A nanobody against a Cytophagales reactive intermediate/imine deaminase

The nanobody covered a largely helical surface, with adjoining loops, on a reactive intermediate/imine deaminase from Cytophagales. This surface mixed acidic and basic side chains with small hydrophobic patches and exposed backbone. All structures and outcomes described here were computed, not measured.

Target sequence: MKRILFTLFACSLALAGYAQTSSTPPATPPYTDAVEASGLLFVSGQIGRLNGQLVTDSFEAEAHQVMKNVEQILKKRGLSCNDLVNVTIYLTDMRNYGKINDVYRTYFTGQKPLPARVCVAVKELPFNANVEIAGVAAMAK

Starting nanobody: DVQLQASGGGSVQAGGSLRLSCVASQNDSAPNITGWYRQVPGSQRERVALIISKEHNEAGSVEGRFTISRDNAKNSIYLQMNNLKPEDSAVYYCRAPGSDKYWGQGTQVTVSS

Predicted starting complex, target first:
Amino acid sequence: MKRILFTLFACSLALAGYAQTSSTPPATPPYTDAVEASGLLFVSGQIGRLNGQLVTDSFEAEAHQVMKNVEQILKKRGLSCNDLVNVTIYLTDMRNYGKINDVYRTYFTGQKPLPARVCVAVKELPFNANVEIAGVAAMAK
Amino acid sequence: DVQLQASGGGSVQAGGSLRLSCVASQNDSAPNITGWYRQVPGSQRERVALIISKEHNEAGSVEGRFTISRDNAKNSIYLQMNNLKPEDSAVYYCRAPGSDKYWGQGTQVTVSS
């Protein structure tokens, strides 16, 4: 059979393709990236993943990726980080408080008040992340 | 806080290039984190590039046409803008964390069709 002749090449492609081209869809996560309610957009907590991988070059690079992920969710609704009104920051190490503030500030351009905010330390975050950020944005009238 | 001065704006034809400079106003080192921003009149300012460490540069965005870089010897941060389009016409600013209340005057970039 044609499948037996290409088995080694097709098995490599089929194993990689089987893992990637399986007809079984990926499990739907038990949350939505953002939910609109009562003129507010609730943004799910974001970690510093890009293309399924945690950014690990530095805390600042990870934090930047977190903020980009938040920004991309807001942009889908025609919003920017300046529309955030509430932000929760989770760190695994409060020694990164200065570093997260430095990156965080670069996403706001002074057109609106900065969000109300909390920053707390937690024992662990998913995928060994060092920072996670959730937010609430005000939608345009 | 370190104040930064943006310069190097001007008029250019579409498809041209400009390099903007960002220099600390004193003998201080350029900050580890610095962003380039632009504002078209009537719009919010937007971030167009960010450098996040001396060792890690974020490649500029805007369709891959803008690149941020650092020259420690000159204590300067640059925004290289290539293949400029009329919609890139704006006032450009550079800013560091801790200077977020002070934008300075910026530098005007005007791209004619």

Residues are numbered sequentially along each chain, without an antibody numbering scheme. At the start, the binder's CDR2 lay against target Ala61, His64 and Thr106, while CDR1 and CDR3 met target Asp102, with CDR3 also reaching Arg105 and Phe108. The framework contacted target Glu71, Asn82, Thr106, Tyr107, Thr109 and Gln111. Each round changed the binder and compared it with the parent, the best design up to that point.

Round 1. The takeaway for Leu50Trp, in CDR2, was that predicted binding deteriorated sharply. Leu50 had rested against target His64 and Thr106, whereas the variant could not be placed reliably. The indole was probably too bulky for that space, and the starting design remained the parent.

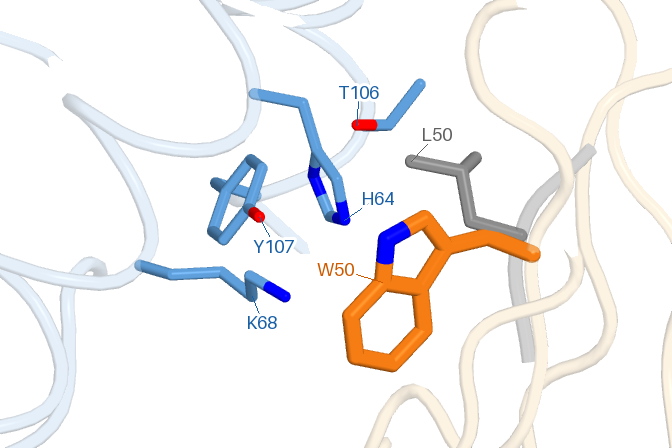
Leu50Trp laid onto the parent's pose near target His64, Lys68, Thr106 and Tyr107, with old side chains gray, new ones orange and target residues blue. In every panel, a dashed line is a polar contact in that particular model; the text goes by what most predictions agree on, which may be fewer bonds.

Round 2. Following Gly98Arg and Ser99Gly in CDR3, the complex showed improved predicted binding. Gly98 had only grazed target Arg105, but Arg98 formed a salt bridge with target Asp102. Position 99 made no lasting contact before or after. Binder Pro97 gained packing against target Arg105 and Thr106, while binder Ile52 left Ala61. The charge pair may have helped, as may the flexibility of Gly99, and both changes were kept.

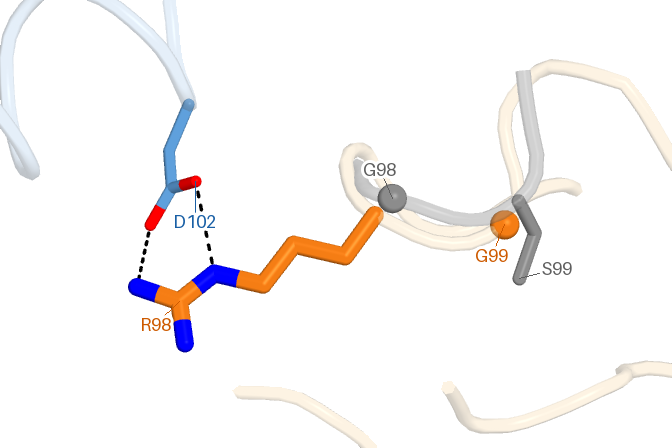
Gly98Arg and Ser99Gly, with target Asp102.

Round 3. Leu50Tyr, Ile52Phe and Glu58Ser, all in CDR2, were expected to weaken binding greatly. In the parent, Leu50 touched target His64 and Thr106, Ile52 touched Glu60 and His64, and Glu58 just brushed His64. The variant gave no dependable model and was dropped. Two new rings may have crowded the target helix, though no single change could be blamed.

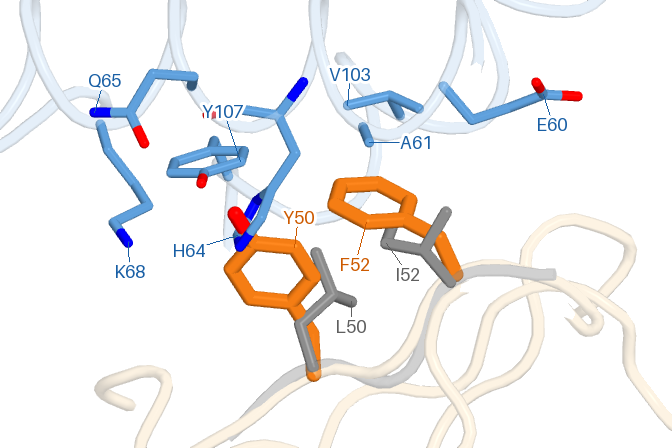
Ile52Phe and Leu50Tyr laid onto the parent's pose, near target Glu60, Ala61, His64, Gln65, Lys68, Val103 and Tyr107.

Round 4. With Lys101Asp made in CDR3, predicted binding went down steeply, and the parent stood. Lys101 had no persistent contact with the target, yet the variant had no trustworthy pose. The contacts did not explain this result.

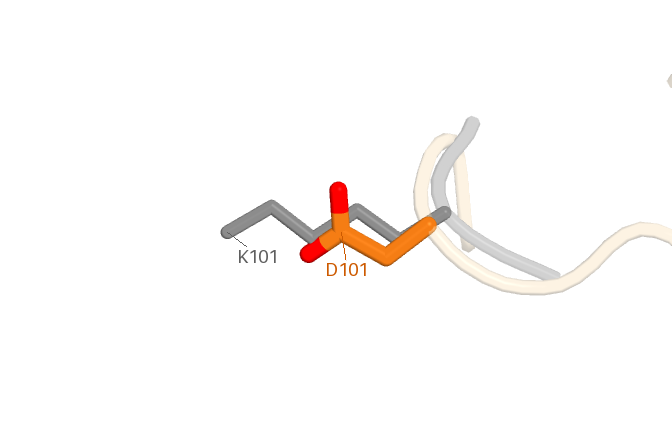
Lys101Asp laid onto the parent's pose, with no target residue close enough to draw.

Round 5. Glu55Leu in CDR2 with Pro97Ile and Lys101Asp in CDR3, compared with the parent, produced tighter predicted binding. Glu55 had only skimmed the target, whereas Leu55 packed against its Ala61, a natural partner for a hydrophobic side chain. Ile97 retained the proline's contacts with target Asp102, Arg105 and Thr106, and Asp101 now lay against Arg105. Binder Ile33 gained target Val103, and binder Gln44 a hydrogen bond to target Ser80, although the Arg98 salt bridge was lost. All three changes were carried forward. Since Lys101Asp had done badly alone, its effect seemed to depend on the accompanying changes, or was outweighed by them.

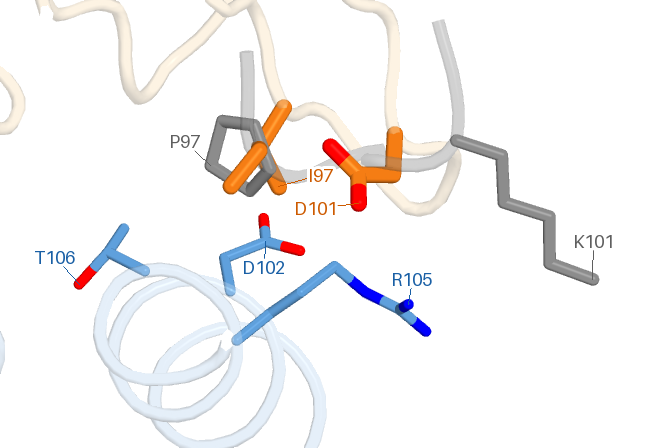
Pro97Ile and Lys101Asp, with target Asp102, Arg105 and Thr106.

Round 6. What Ile97Glu and Gly99Arg did, basically, was reduce predicted binding severely. In the parent's CDR3, Ile97 sat against target Asp102, Arg105 and Thr106, and Gly99 hydrogen-bonded to Asp102 through its backbone. No convincing complex emerged, and neither change was kept. A carboxylate near target Asp102 could have been repelled, and replacing the glycine could have strained the loop.

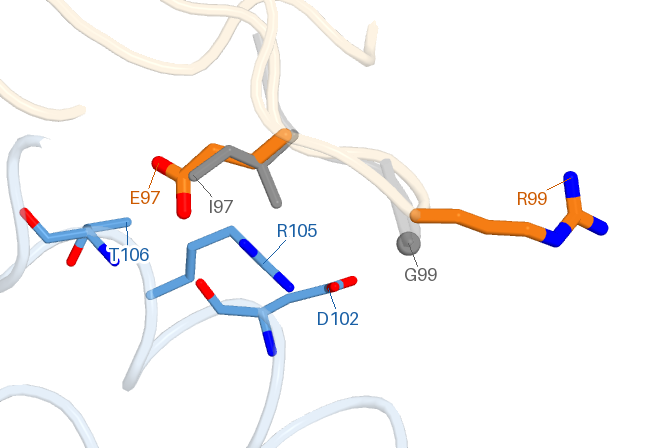
Ile97Glu and Gly99Arg laid onto the parent's pose, near target Asp102, Arg105 and Thr106.

Round 7. For Arg95Lys with Arg98Glu, both in CDR3, the takeaway was a large deterioration in predicted binding. Arg95 had packed against target Arg105 and hydrogen-bonded to the backbone of Arg105 and Phe108, while Arg98 lightly touched target Asp102. The variant's placement was uncertain, and it was set aside. Losing the guanidinium at 95 and bringing an acid near Asp102 were both plausible causes.

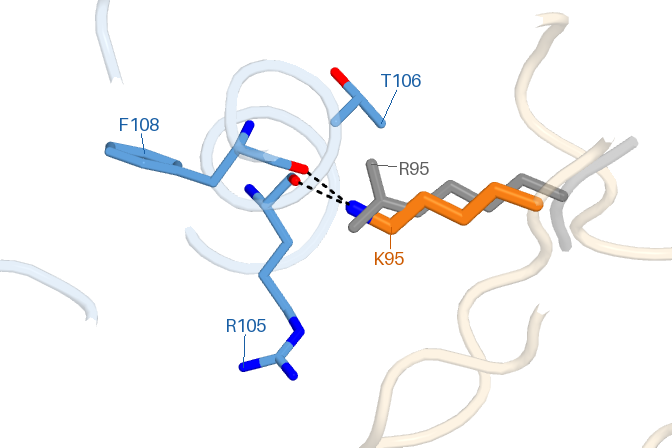
Arg95Lys, with target Arg105, Thr106 and Phe108.

Round 8. Following Ile33Leu in CDR1 and Leu50Phe in CDR2, the complex showed impaired predicted binding. Ile33 had covered target Asp102, Val103 and Thr106, but Leu33 held none of them, suggesting that side-chain shape mattered as well as hydrophobicity. Phe50 leaned on target His64 in place of Thr106. Binder Asn57 lost its hold on His64, and binder Leu55 lost target Ala61, perhaps because the ring displaced CDR2. The parent was retained.

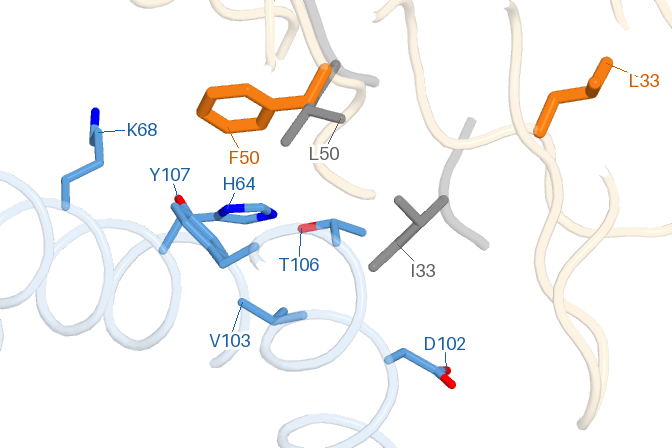
Leu50Phe and Ile33Leu, with target His64, Lys68, Asp102, Val103, Thr106 and Tyr107.

Round 9. Arg95Lys on its own was expected to weaken binding greatly, and was rejected. Lysine preserved the charge and the hydrogen bonds to the backbone of target Arg105 and Phe108, but no longer packed against Arg105. Binder Ile33 also lost target Asp102 and Val103, while some new packing appeared elsewhere. The broad, flat guanidinium probably held a geometry that a simple amine could not.

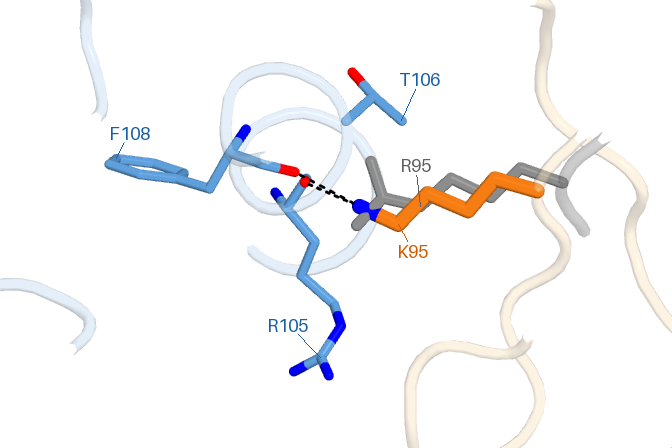
Arg95Lys, with target Arg105, Thr106 and Phe108.

Round 10. When Ile52Val and Leu55Ile in CDR2 were made together with Arg95Lys, predicted binding fell a long way. Ile52 had packed against target Glu60 and His64, and Leu55 against Ala61, but the variant yielded no reliable arrangement and was discarded. Arg95Lys might have accounted for this alone, so little was learned about the other two changes.

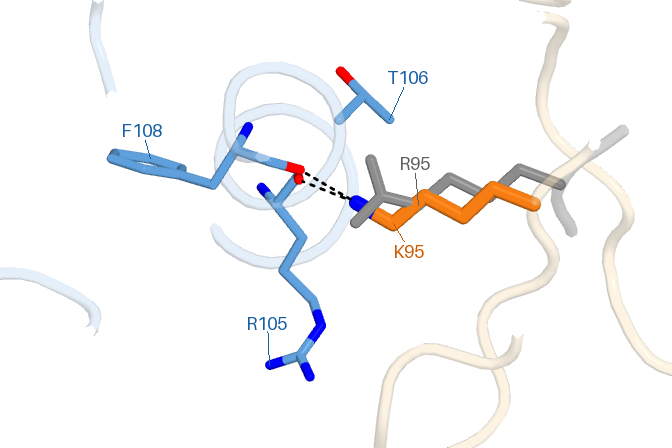
Arg95Lys, with target Arg105, Thr106 and Phe108.

Round 11. Ile52Ala in CDR2 and Asp101Asn in CDR3 produced much looser predicted binding than the parent, which stayed in place. Alanine barely reached target His64, where isoleucine had covered both Glu60 and His64, and the neutral Asn101 lost the contact with target Arg105. The binder shifted, with its Ile33 and Leu55 also losing packing. Reduced hydrophobic bulk and the missing negative charge could each have contributed.

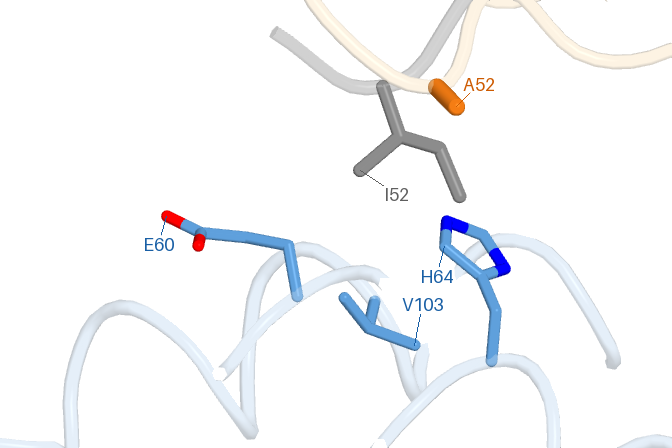
Ile52Ala, with target Glu60, His64 and Val103.

Round 12. Essentially, Leu50Gln in CDR2 with Ile97Glu and Arg98Tyr in CDR3 cut predicted binding drastically. Leu50 and Ile97 had both packed against target Thr106, and Arg98 had been at the fringe of target Asp102. The variant could not be positioned with confidence and was dropped. Making two hydrophobic contact residues polar was a likely cost, but the three effects could not be separated.

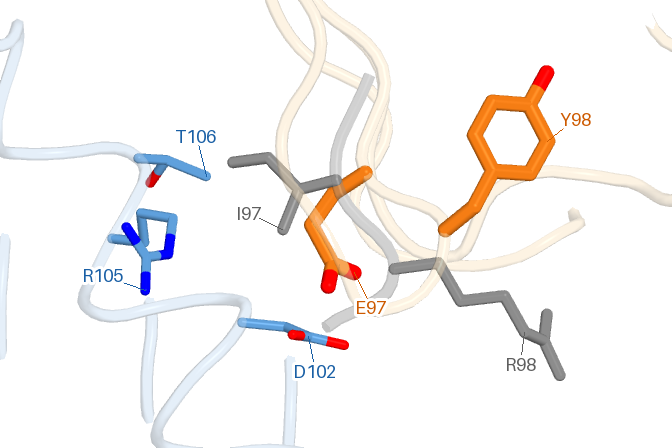
Ile97Glu and Arg98Tyr laid onto the parent's pose, near target Asp102, Arg105 and Thr106.

Round 13. The upshot of Ile97Val and Gly99Pro in CDR3 was far poorer predicted binding, with no credible pose, so the parent stood. Valine offered one carbon fewer to target Asp102, Arg105 and Thr106. Proline restricts the backbone and lacks an amide hydrogen, so it may have been incompatible with the bond that Gly99 made to target Asp102.

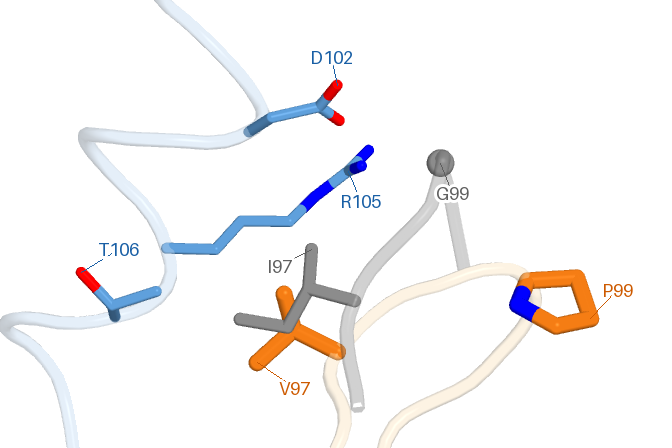
Ile97Val and Gly99Pro, with target Asp102, Arg105 and Thr106.

Round 14. After Thr34Met in CDR1 and Ser53Gly in CDR2, the complex showed improved predicted binding, and this variant became the parent. Neither residue at 34 touched the target consistently, and Gly53 gave up the serine's glancing contact with target Glu60. The contacts offered no explanation, though an effect on the nanobody's own packing or loop shape was possible.

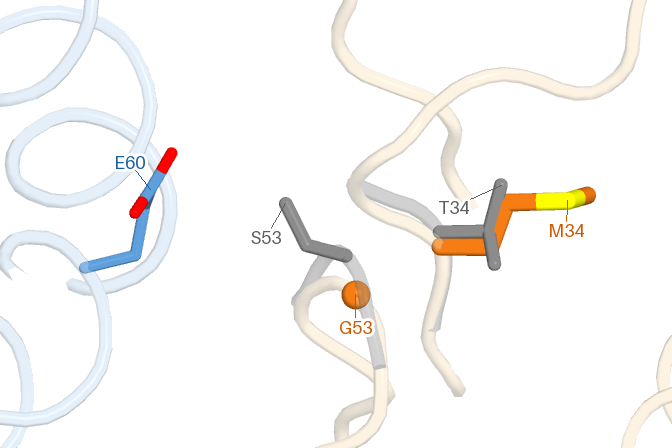
Ser53Gly and Thr34Met, with target Glu60.

Round 15. Leu55Phe in CDR2 and Ile97Thr in CDR3 were expected to weaken binding substantially, and were not kept. Phe55 added target Glu60 to the leucine's contacts with Ala61 and His64, but binder Ile52 lost Glu60. Thr97 held only target Arg105, giving up Asp102 and Thr106. New hydrogen bonds from binder Asn32 and Arg47 did not rescue the variant. Thinner packing at 97 was a plausible cause, though the ring at 55 may have shared the blame.

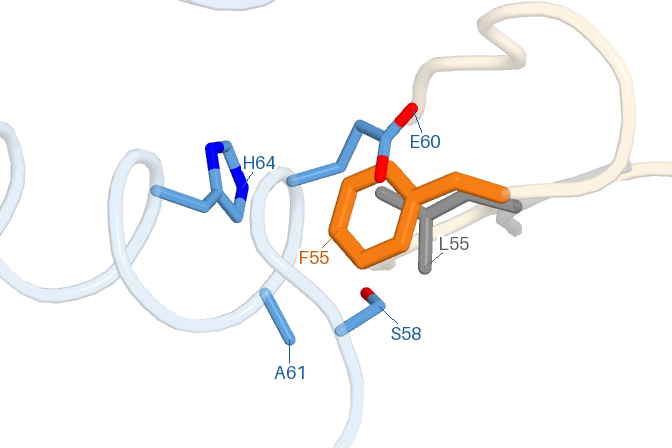
Leu55Phe, with the old binder laid onto the new pose, near target Ser58, Glu60, Ala61 and His64.

Round 16. With Ile33Val in CDR1 and Leu55Gln in CDR2, predicted binding went down, and the parent was retained. The shorter Val33 kept target Asp102 but lost Val103, and polar Gln55 let go of target Ala61 and His64. Binder Asn32 gained a hydrogen bond to Asp102 as Gly99 lost one. The decline fitted a loss of hydrophobic contact at either site or both.

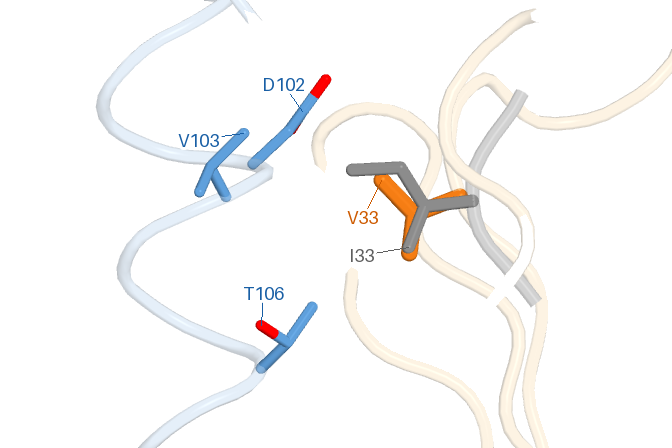
Ile33Val, with target Asp102, Val103 and Thr106.

Round 17. Asn57Asp in CDR2, compared with the parent, produced tighter predicted binding and was carried forward. Aspartate kept the asparagine's hydrogen bond and packing with target His64 and added a salt bridge to target Lys68. With the shape almost unchanged and no other change made, the new charge pair was the likely reason.

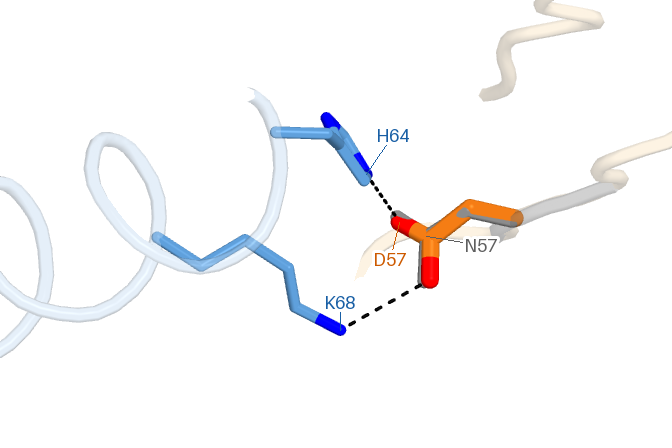
Asn57Asp, with target His64 and Lys68.

Round 18. What Asp57Thr in CDR2 did, together with Arg98Lys and Gly99Pro in CDR3, was reduce predicted binding sharply. Thr57 still packed against target His64 but lost the hydrogen bond to it, and the salt bridge to Lys68 became a hydrogen bond. Lys98 made no stable contact, and Pro99 bonded through its backbone to target Arg105 instead of Asp102, which binder Ile97 also left. Both loops thus lost interactions, and the variant was rejected.

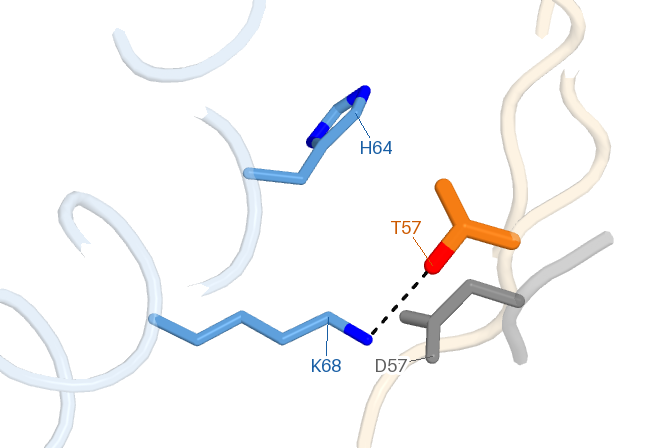
Asp57Thr, with target His64 and Lys68.

The best design overall came from round 17. It carried Thr34Met, Ser53Gly, Glu55Leu, Asn57Asp, Pro97Ile, Gly98Arg, Ser99Gly and Lys101Asp, had a confidently modelled interface, and was predicted to bind far better than the starting nanobody.

Final nanobody: DVQLQASGGGSVQAGGSLRLSCVASQNDSAPNIMGWYRQVPGSQRERVALIIGKLHDEAGSVEGRFTISRDNAKNSIYLQMNNLKPEDSAVYYCRAIRGDDYWGQGTQVTVSS

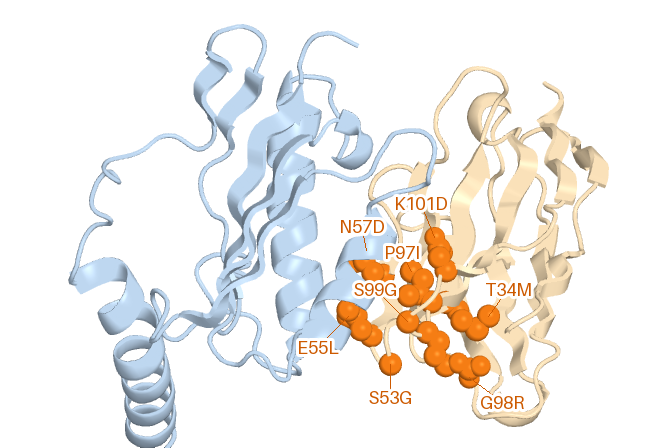
The whole final complex, with the target pale blue, the binder pale orange and side chains that differ from the start as orange spheres.

Against this target, the predictions favored closely fitted aliphatic side chains: binder Ile33 and Ile97 on the target patch formed by Asp102, Val103, Arg105 and Thr106, Leu50 on Thr106, and Ile52 and Leu55 along Glu60, Ala61 and His64. They also favored an aspartate at binder position 57 facing target Lys68, arginine at 95 to engage the backbone of target Arg105 and Phe108, and glycine at 99 beside target Asp102. The framework contacts were never varied directly. They included binder Arg47 paired with target Glu71, Gln44 bonded to target Ser80 and Asn82, and Tyr37, Arg45 and Trp103 packed around target Thr109.

The clearest things to avoid, each tested alone, were tryptophan at binder position 50 and lysine at 95. Evidence from combined changes also argued against other rings at 50, smaller or polar replacements for the aliphatic contact residues, acids at 97 or 98, and proline at 99.